Biochemist: Which surface of the target does this nanobody cover?

Structural biologist: The target is a GST N-terminal domain-containing protein from Saprolegniaceae. The nanobody covers its N-terminal tail, a loop running into a strand, and two neighboring helix ends. Every structure here is computed, and every verdict on binding is a prediction from a modeled interface, not a measurement.

Biochemist: The target sequence is: MTFPTLKLTYFDMTGRAELVRLALHAGGIPFEDERLTREQFGAVKPTLPFKQVPTLTVDGVVMAQSHAMARYAGRLSGLYPTEALEAFRVDELLAASDDTLAKLMPSFREQDPAKPAHA

The starting nanobody, numbered sequentially rather than by an antibody scheme, is: QVQLVETGGGLVQPGGSLRLSCAASGFTFSKSGMGWARQVPGKGLEWVSYIYRGGIAYYQDSVKGRFTISRDNAKSTVYLQMNSLKPEDTAVYYCATPKVYTSTSPEGFSWGQGTQVTVSS

Predicted complex (target, then binder):
């Protein structure tokens, strides 16, 4: 039996996957959290889009790039804005810092001009 | 405690329609995804559809275009509209919501009691 069908693949560490894990968790999105050993990575590496992790497998299709994964999680959960300027502000923060953006993700939906989340 | 109660099952002729409802309580419904799975006699449990908190829905290929999942956050209820029913849709249908987000196995979900759908002439 398969769920539709998000599998995040990385090592057993925070690293580049942490932004994606946080985005999925904040969005209430179930995912398989696959944590590879170095040996397991060696076995799958040739099949990966950029021969790197993290990857997010969506309905059997292996996808890459942690910022894209975080935006996808946001779109699924409704936490990524549909209004162009608001979406641009989120993209700006993603581009600026993975760690900083992870701390700010929960507050982006409240960056309506009437209620800024932080300076 | 999470409670999920399915209603709307029954006997229907091929080509007919049914609407399943799942009343939910014991968690913040609007922040959770909701799903429908079914157990065909003699086979394992399979996902039919899933709706994320933002309203995007997934369907298994065999039901696309025939089934529609929807949610009403004000009533804490998820629905499955089943049109153009076929004998192979005969199953017990279960409502589900995640309880563990780092697993997609059945044990990571809370489940309702199920409702029987029988499609037979």

Round 1 puts histidine in place of Tyr50, tryptophan in place of Tyr52 and valine in place of Ile56, all in CDR2. What happens?

Structural biologist: It scores far below the parent, meaning the best design so far. In the parent, Tyr50 rests on target Phe3 and Pro30, Tyr52 on target Ile29 and Leu76, and Ile56 on that same leucine. The variant cannot be placed reliably. Resizing three side chains may spoil their fit to this hydrophobic surface.

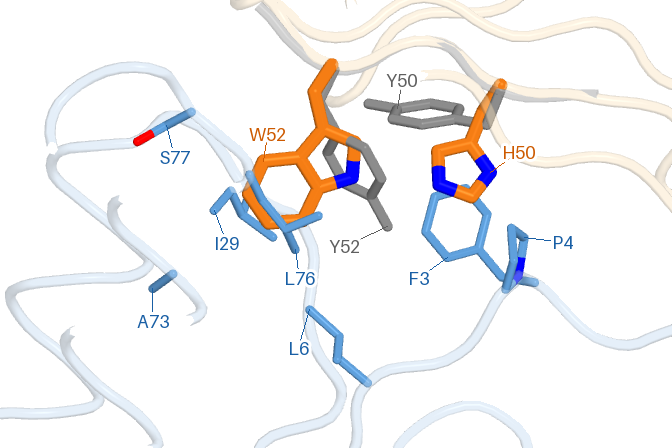
Tryptophan at 52 and histidine at 50, overlaid on the parent's pose near target Phe3, Ile29 and Leu76, with old side chains gray, new ones orange and target residues blue. Dashes in these pictures mark polar contacts in a single prediction; a bond that most other predictions lack is treated as absent in the text.

Biochemist: Round 2 has asparagine in place of Tyr52 and, in CDR3, valine in place of Ser103.

Structural biologist: The predicted effect is strongly negative, with no dependable pose. Small, polar asparagine probably covers target Ile29 and Leu76 poorly. Valine might also disturb the backbone hydrogen bond between Ser103 and target Phe31.

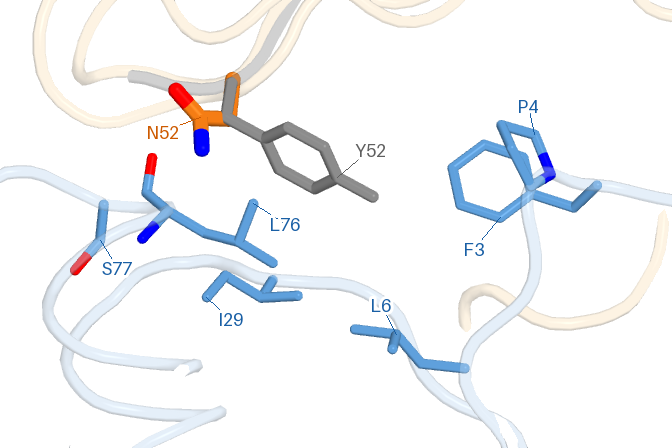
Asparagine at 52, overlaid on the parent's pose near target Ile29 and Leu76.

Biochemist: What about round 3, with arginine in place of Tyr58 and histidine in place of Tyr59, both in CDR2?

Structural biologist: Predicted affinity is higher, and this becomes the parent. Tyr58 lies against target Pro4, whereas Arg58 meets target Phe3 and forms a salt bridge with target Asp59. Neither residue at binder position 59 makes lasting contact, so the charge pair is the likelier explanation, though it is not tested alone.

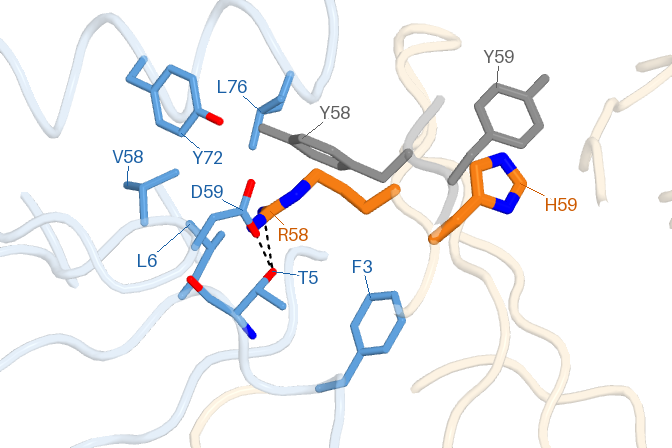
Arginine at 58 and histidine at 59, with target Phe3, Thr5 and Asp59.

Biochemist: Round 4 alters CDR1: glycine in place of Ser32 and phenylalanine in place of Gly33.

Structural biologist: The pair is predicted to be roughly neutral, so the parent stays. Gly33 only grazes target Gly28, as the new Gly32 does where serine had no stable contact. Phe33 reaches target Pro4 and Pro30, but binder Tyr50 loses Pro30, so one ring may simply be replacing another.

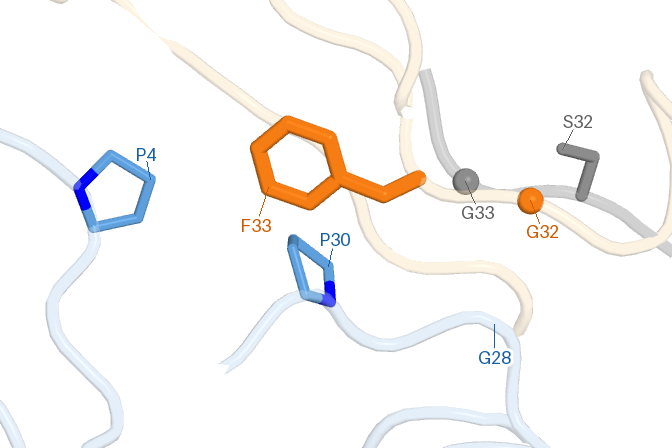
Phenylalanine at 33 and glycine at 32, with target Pro4, Gly28 and Pro30.

Biochemist: In round 5 we have aspartate in place of Gly54 in CDR2, with tyrosine in place of Pro98 and phenylalanine in place of Thr102 in CDR3.

Structural biologist: That is much less likely to bind, by the model, and its position is uncertain. Gly54 hydrogen-bonds backbone to backbone with target Leu76 and Ser77, where exposed carbonyls could repel a carboxylate. Pro98 touches target Pro30 and Thr102 touches target Phe31; large rings might crowd either spot.

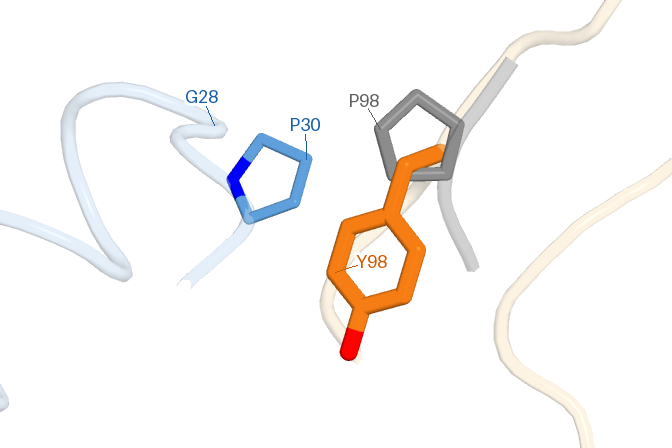
Tyrosine at 98, overlaid on the parent's pose near target Gly28 and Pro30.

Biochemist: Round 6 combines phenylalanine in place of Gly33 with serine in place of Gly54.

Structural biologist: The predicted effect is positive, and both changes carry forward. Phe33 again takes over target Pro30 from binder Tyr50. Instead of glycine's backbone pairing, Ser54 hydrogen-bonds to the backbone of target Leu76 and nestles against target Ser77. A small hydroxyl plausibly suits a helix end. Round 4 hints that serine makes the difference, but position 32 differs there too.

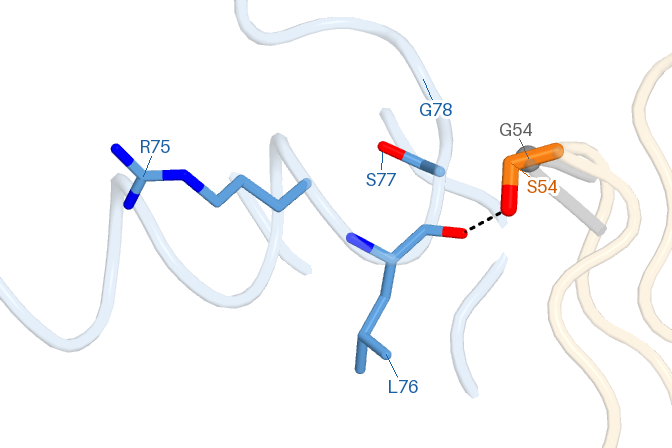
Serine at 54, with target Arg75, Leu76 and Ser77.

Biochemist: Round 7 brings tyrosine in place of Ser54, leucine in place of Pro98 and methionine in place of Thr104.

Structural biologist: Predicted affinity is far lower, and no trustworthy pose emerges. The parent uses compact residues here: Ser54 at the helix end, Pro98 on target Pro30, and Thr104 on target Pro30 and Phe31. Each replacement is larger, so crowding is a reasonable guess.

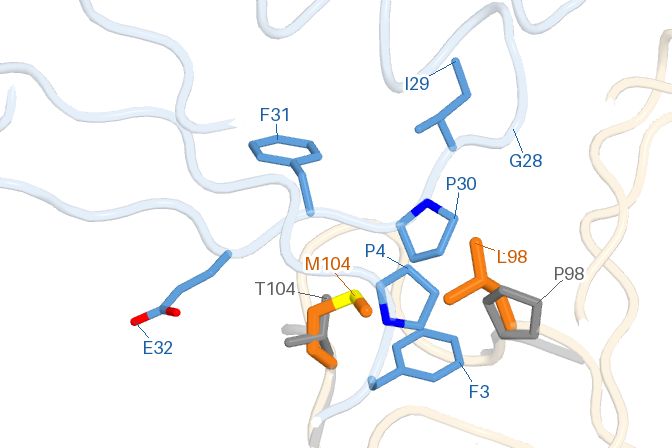
Methionine at 104 and leucine at 98, overlaid on the parent's pose near target Pro30 and Phe31.

Biochemist: How does round 8 fare, with methionine in place of Tyr101 and alanine in place of Thr104 in CDR3?

Structural biologist: It is predicted to be highly deleterious, leaving the binding mode unresolved. Tyr101 spans target Gly28, Ile29 and Pro30 and pairs its backbone with target Phe31. Flexible methionine may not match that flat ring, and alanine offers target Pro30 and Phe31 less surface than threonine.

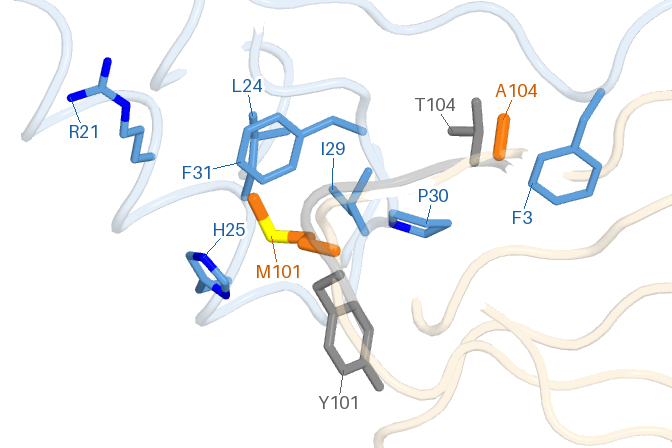
Methionine at 101 and alanine at 104, overlaid on the parent's pose near target Ile29, Pro30 and Phe31.

Biochemist: Round 9 has arginine in place of Lys31 in CDR1, and glutamate in place of Ile56.

Structural biologist: This scores far below the parent, without a credible pose. Lys31 only brushes target Gly27 and Gly28, and arginine keeps its charge. Glutamate is the stronger suspect, since it puts a charge where isoleucine makes a hydrophobic contact with target Leu76.

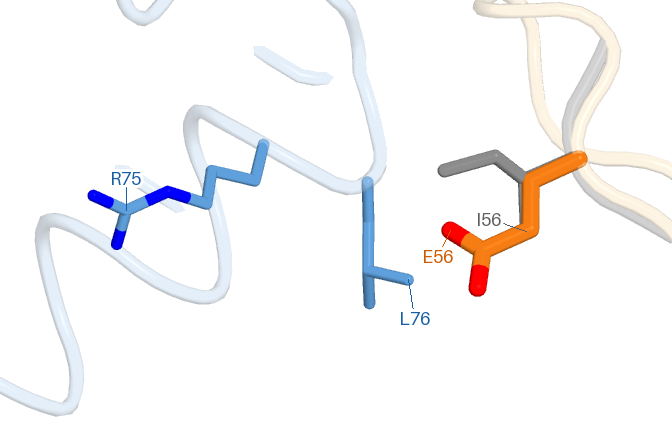
Glutamate at 56, overlaid on the parent's pose near target Arg75 and Leu76.

Biochemist: For round 10, it is isoleucine in place of Phe33, aspartate in place of Tyr50 and asparagine in place of Ser103.

Structural biologist: The model makes binding much less likely and cannot settle on a pose. The changes remove the rings against target Pro30 and Pro4, and alter the residue whose backbone pairs with target Phe31. Asp50 may also be repelled by nearby target Asp59.

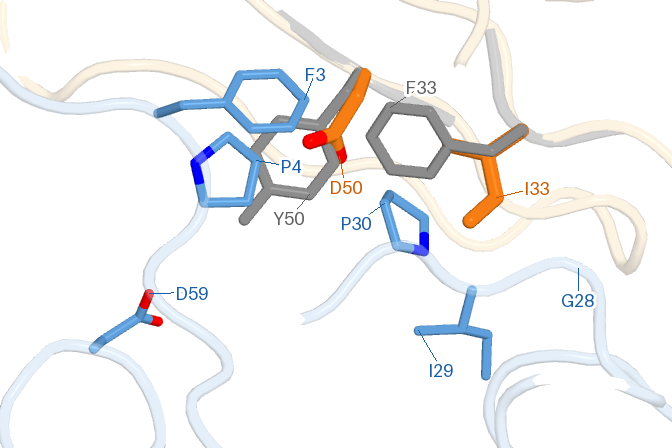
Isoleucine at 33 and aspartate at 50, overlaid on the parent's pose near target Pro4, Pro30 and Asp59.

Biochemist: Round 11 uses tryptophan in place of Phe33, aspartate in place of Ser54 and phenylalanine in place of Ile56.

Structural biologist: The predicted effect is heavily negative, and the placement is unreliable. Larger rings may not fit where Phe33 meets target Pro30 and Ile56 meets target Leu76. Aspartate also cannot donate a side-chain hydrogen bond as serine can, though both designs containing Asp54 carry other changes.

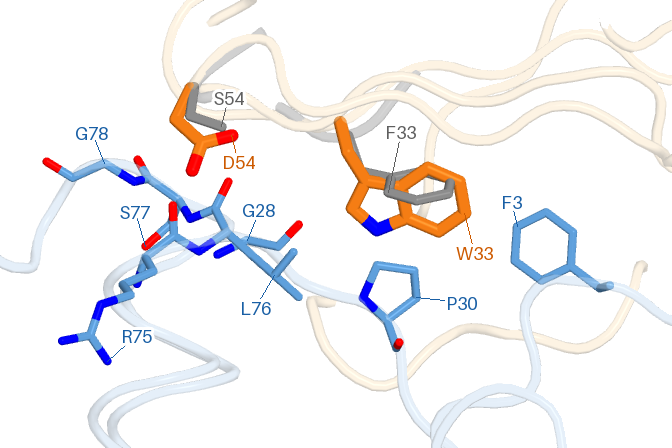
Tryptophan at 33 and aspartate at 54, overlaid on the parent's pose near target Pro30, Leu76 and Ser77.

Biochemist: Round 12 puts arginine in place of Tyr50 and, in CDR3, proline in place of Thr104 and tyrosine in place of Phe109.

Structural biologist: It scores above the parent and replaces it. Where Tyr50 touched target Pro4, Arg50 lies along target Thr5, hydrogen-bonds to it and adds a second salt bridge to target Asp59. Position 104 moves from target Pro30 and Phe31 to Glu32, and position 109 from target Pro30 to Phe3.

Binder Ser103 loses its backbone bond to target Phe31, while Ser54 gains one to target Leu76. In the framework, Leu45 picks up target Phe3 and Trp47 target Thr5. The gain may come from this whole rearrangement.

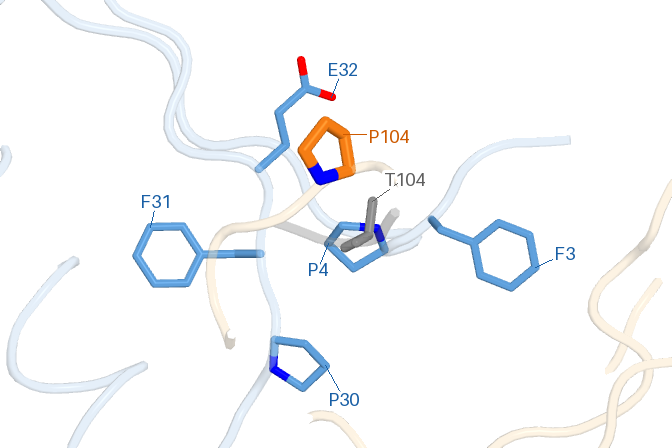
Proline at 104, with target Pro30, Phe31 and Glu32.

Biochemist: Round 13 has tyrosine in place of Arg50 and, in CDR3, threonine in place of Val100.

Structural biologist: Predicted affinity is lower. Tyrosine still touches target Thr5, but the hydrogen bond and salt bridge disappear, along with the new contacts of Leu45, Trp47 and Ser54. Neither residue at 100 engages the target consistently, which suggests arginine matters, although threonine could affect the loop indirectly.

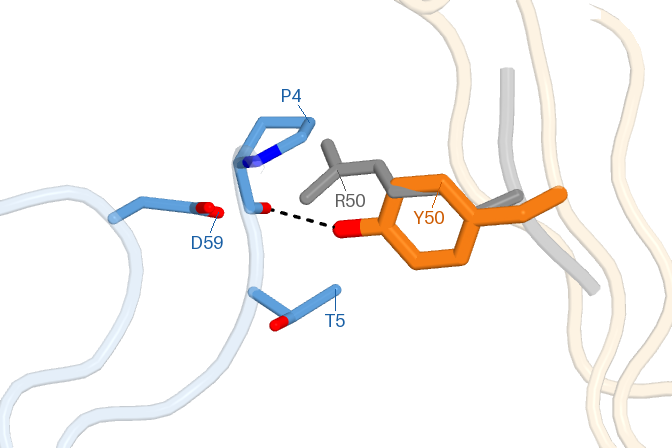
Tyrosine at 50, with target Pro4, Thr5 and Asp59.

Biochemist: And round 14, with leucine in place of both Tyr101 and Thr102?

Structural biologist: The pair is predicted to be severely deleterious. Leu101 keeps none of tyrosine's contacts with target Gly28 through Phe31. Leu102 only skims target Phe31, where threonine meets both that residue and target Asp33. The nanobody shifts, and Trp47 leaves target Thr5. With round 8, this suggests that aliphatic side chains substitute poorly for the ring at 101.

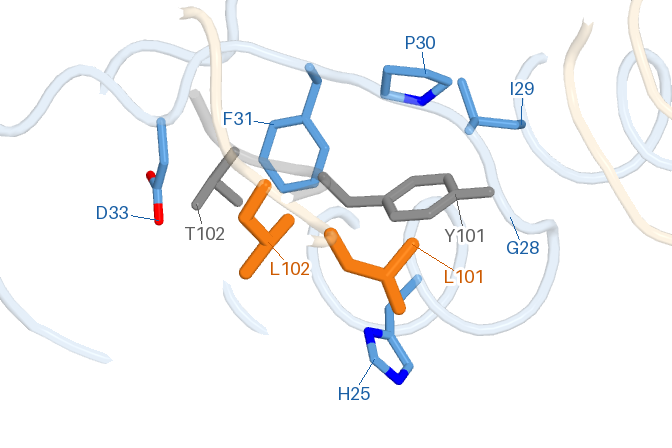
Leucines at 101 and 102, with target Gly28, Pro30, Phe31 and Asp33.

Biochemist: Round 15 changes CDR3 with leucine in place of Ser103, alanine in place of Pro104 and isoleucine in place of Pro106.

Structural biologist: It scores far below the parent, with no convincing pose. Ser103 lightly touches target Phe3, Pro4 and Phe31, Pro104 sits on target Glu32, and Pro106 on target Phe3. Removing two prolines may loosen the loop that presents these contacts.

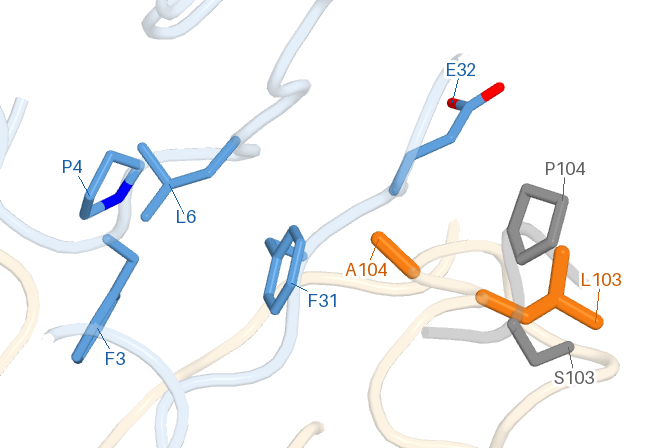
Alanine at 104 and leucine at 103, with target Phe3, Phe31 and Glu32.

Biochemist: Round 16 has methionine in place of Ser103 and leucine in place of Pro106.

Structural biologist: Predicted affinity is much lower. Met103 keeps only a faint contact with target Phe31, and Leu106 loses proline's hold on target Phe3. As the pose moves, Arg50 gains target Phe3, and Tyr52 and Ser54 gain contacts with target Ser77. However, Leu45 loses target Phe3, while Trp47's contact and Arg50's hydrogen bond with target Thr5 both go. The loop's shape may matter more than added hydrophobic bulk.

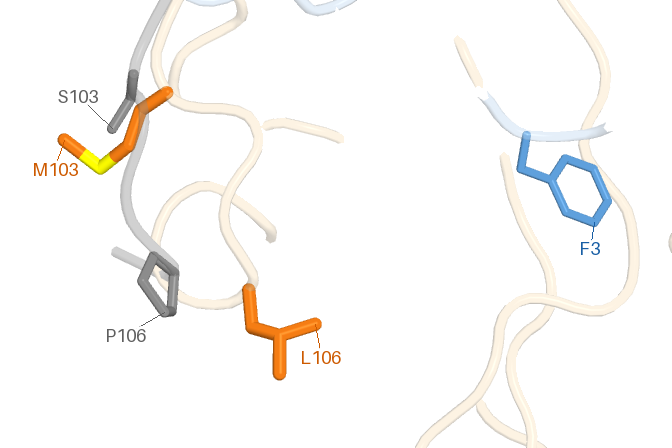
Methionine at 103 and leucine at 106, with target Phe3.

Biochemist: Which design is best overall?

Structural biologist: The one from round 12, carrying Phe33, Arg50, Ser54, Arg58, His59, Pro104 and Tyr109. It scores far above the start, with moderate confidence in its predicted interface. Its sequence is: QVQLVETGGGLVQPGGSLRLSCAASGFTFSKSFMGWARQVPGKGLEWVSRIYRSGIARHQDSVKGRFTISRDNAKSTVYLQMNSLKPEDTAVYYCATPKVYTSPSPEGYSWGQGTQVTVSS

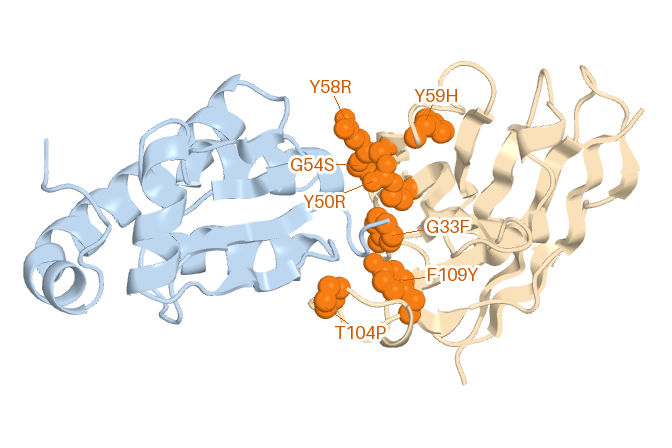
The final complex, with the target pale blue, the binder pale orange and side chains that differ from the start as orange spheres.

Biochemist: So what does this target want from a binder?

Structural biologist: The predictions favor arginines at binder positions 50 and 58, facing target Asp59. They favor hydrophobic cover for the loop and helix end: Tyr101 across target Gly28 to Pro30, Phe33 and Pro98 on target Pro30, and Tyr52 and Ile56 on target Leu76. Small Ser54 hydrogen-bonds to that leucine's backbone, while Arg53 bonds to the backbone of target Ala26. Target Phe3 is surrounded by binder Leu45, Trp47, Pro106, Tyr109 and Trp111, with Thr102 and Pro104 along the target's strand.

They disfavor acidic residues at binder positions 50, 54 and 56, losing the rings at 52 or 101, enlarging 54, 98, 102 or 103, and replacing Pro106. Since every round combines changes, each of these preferences remains an inference.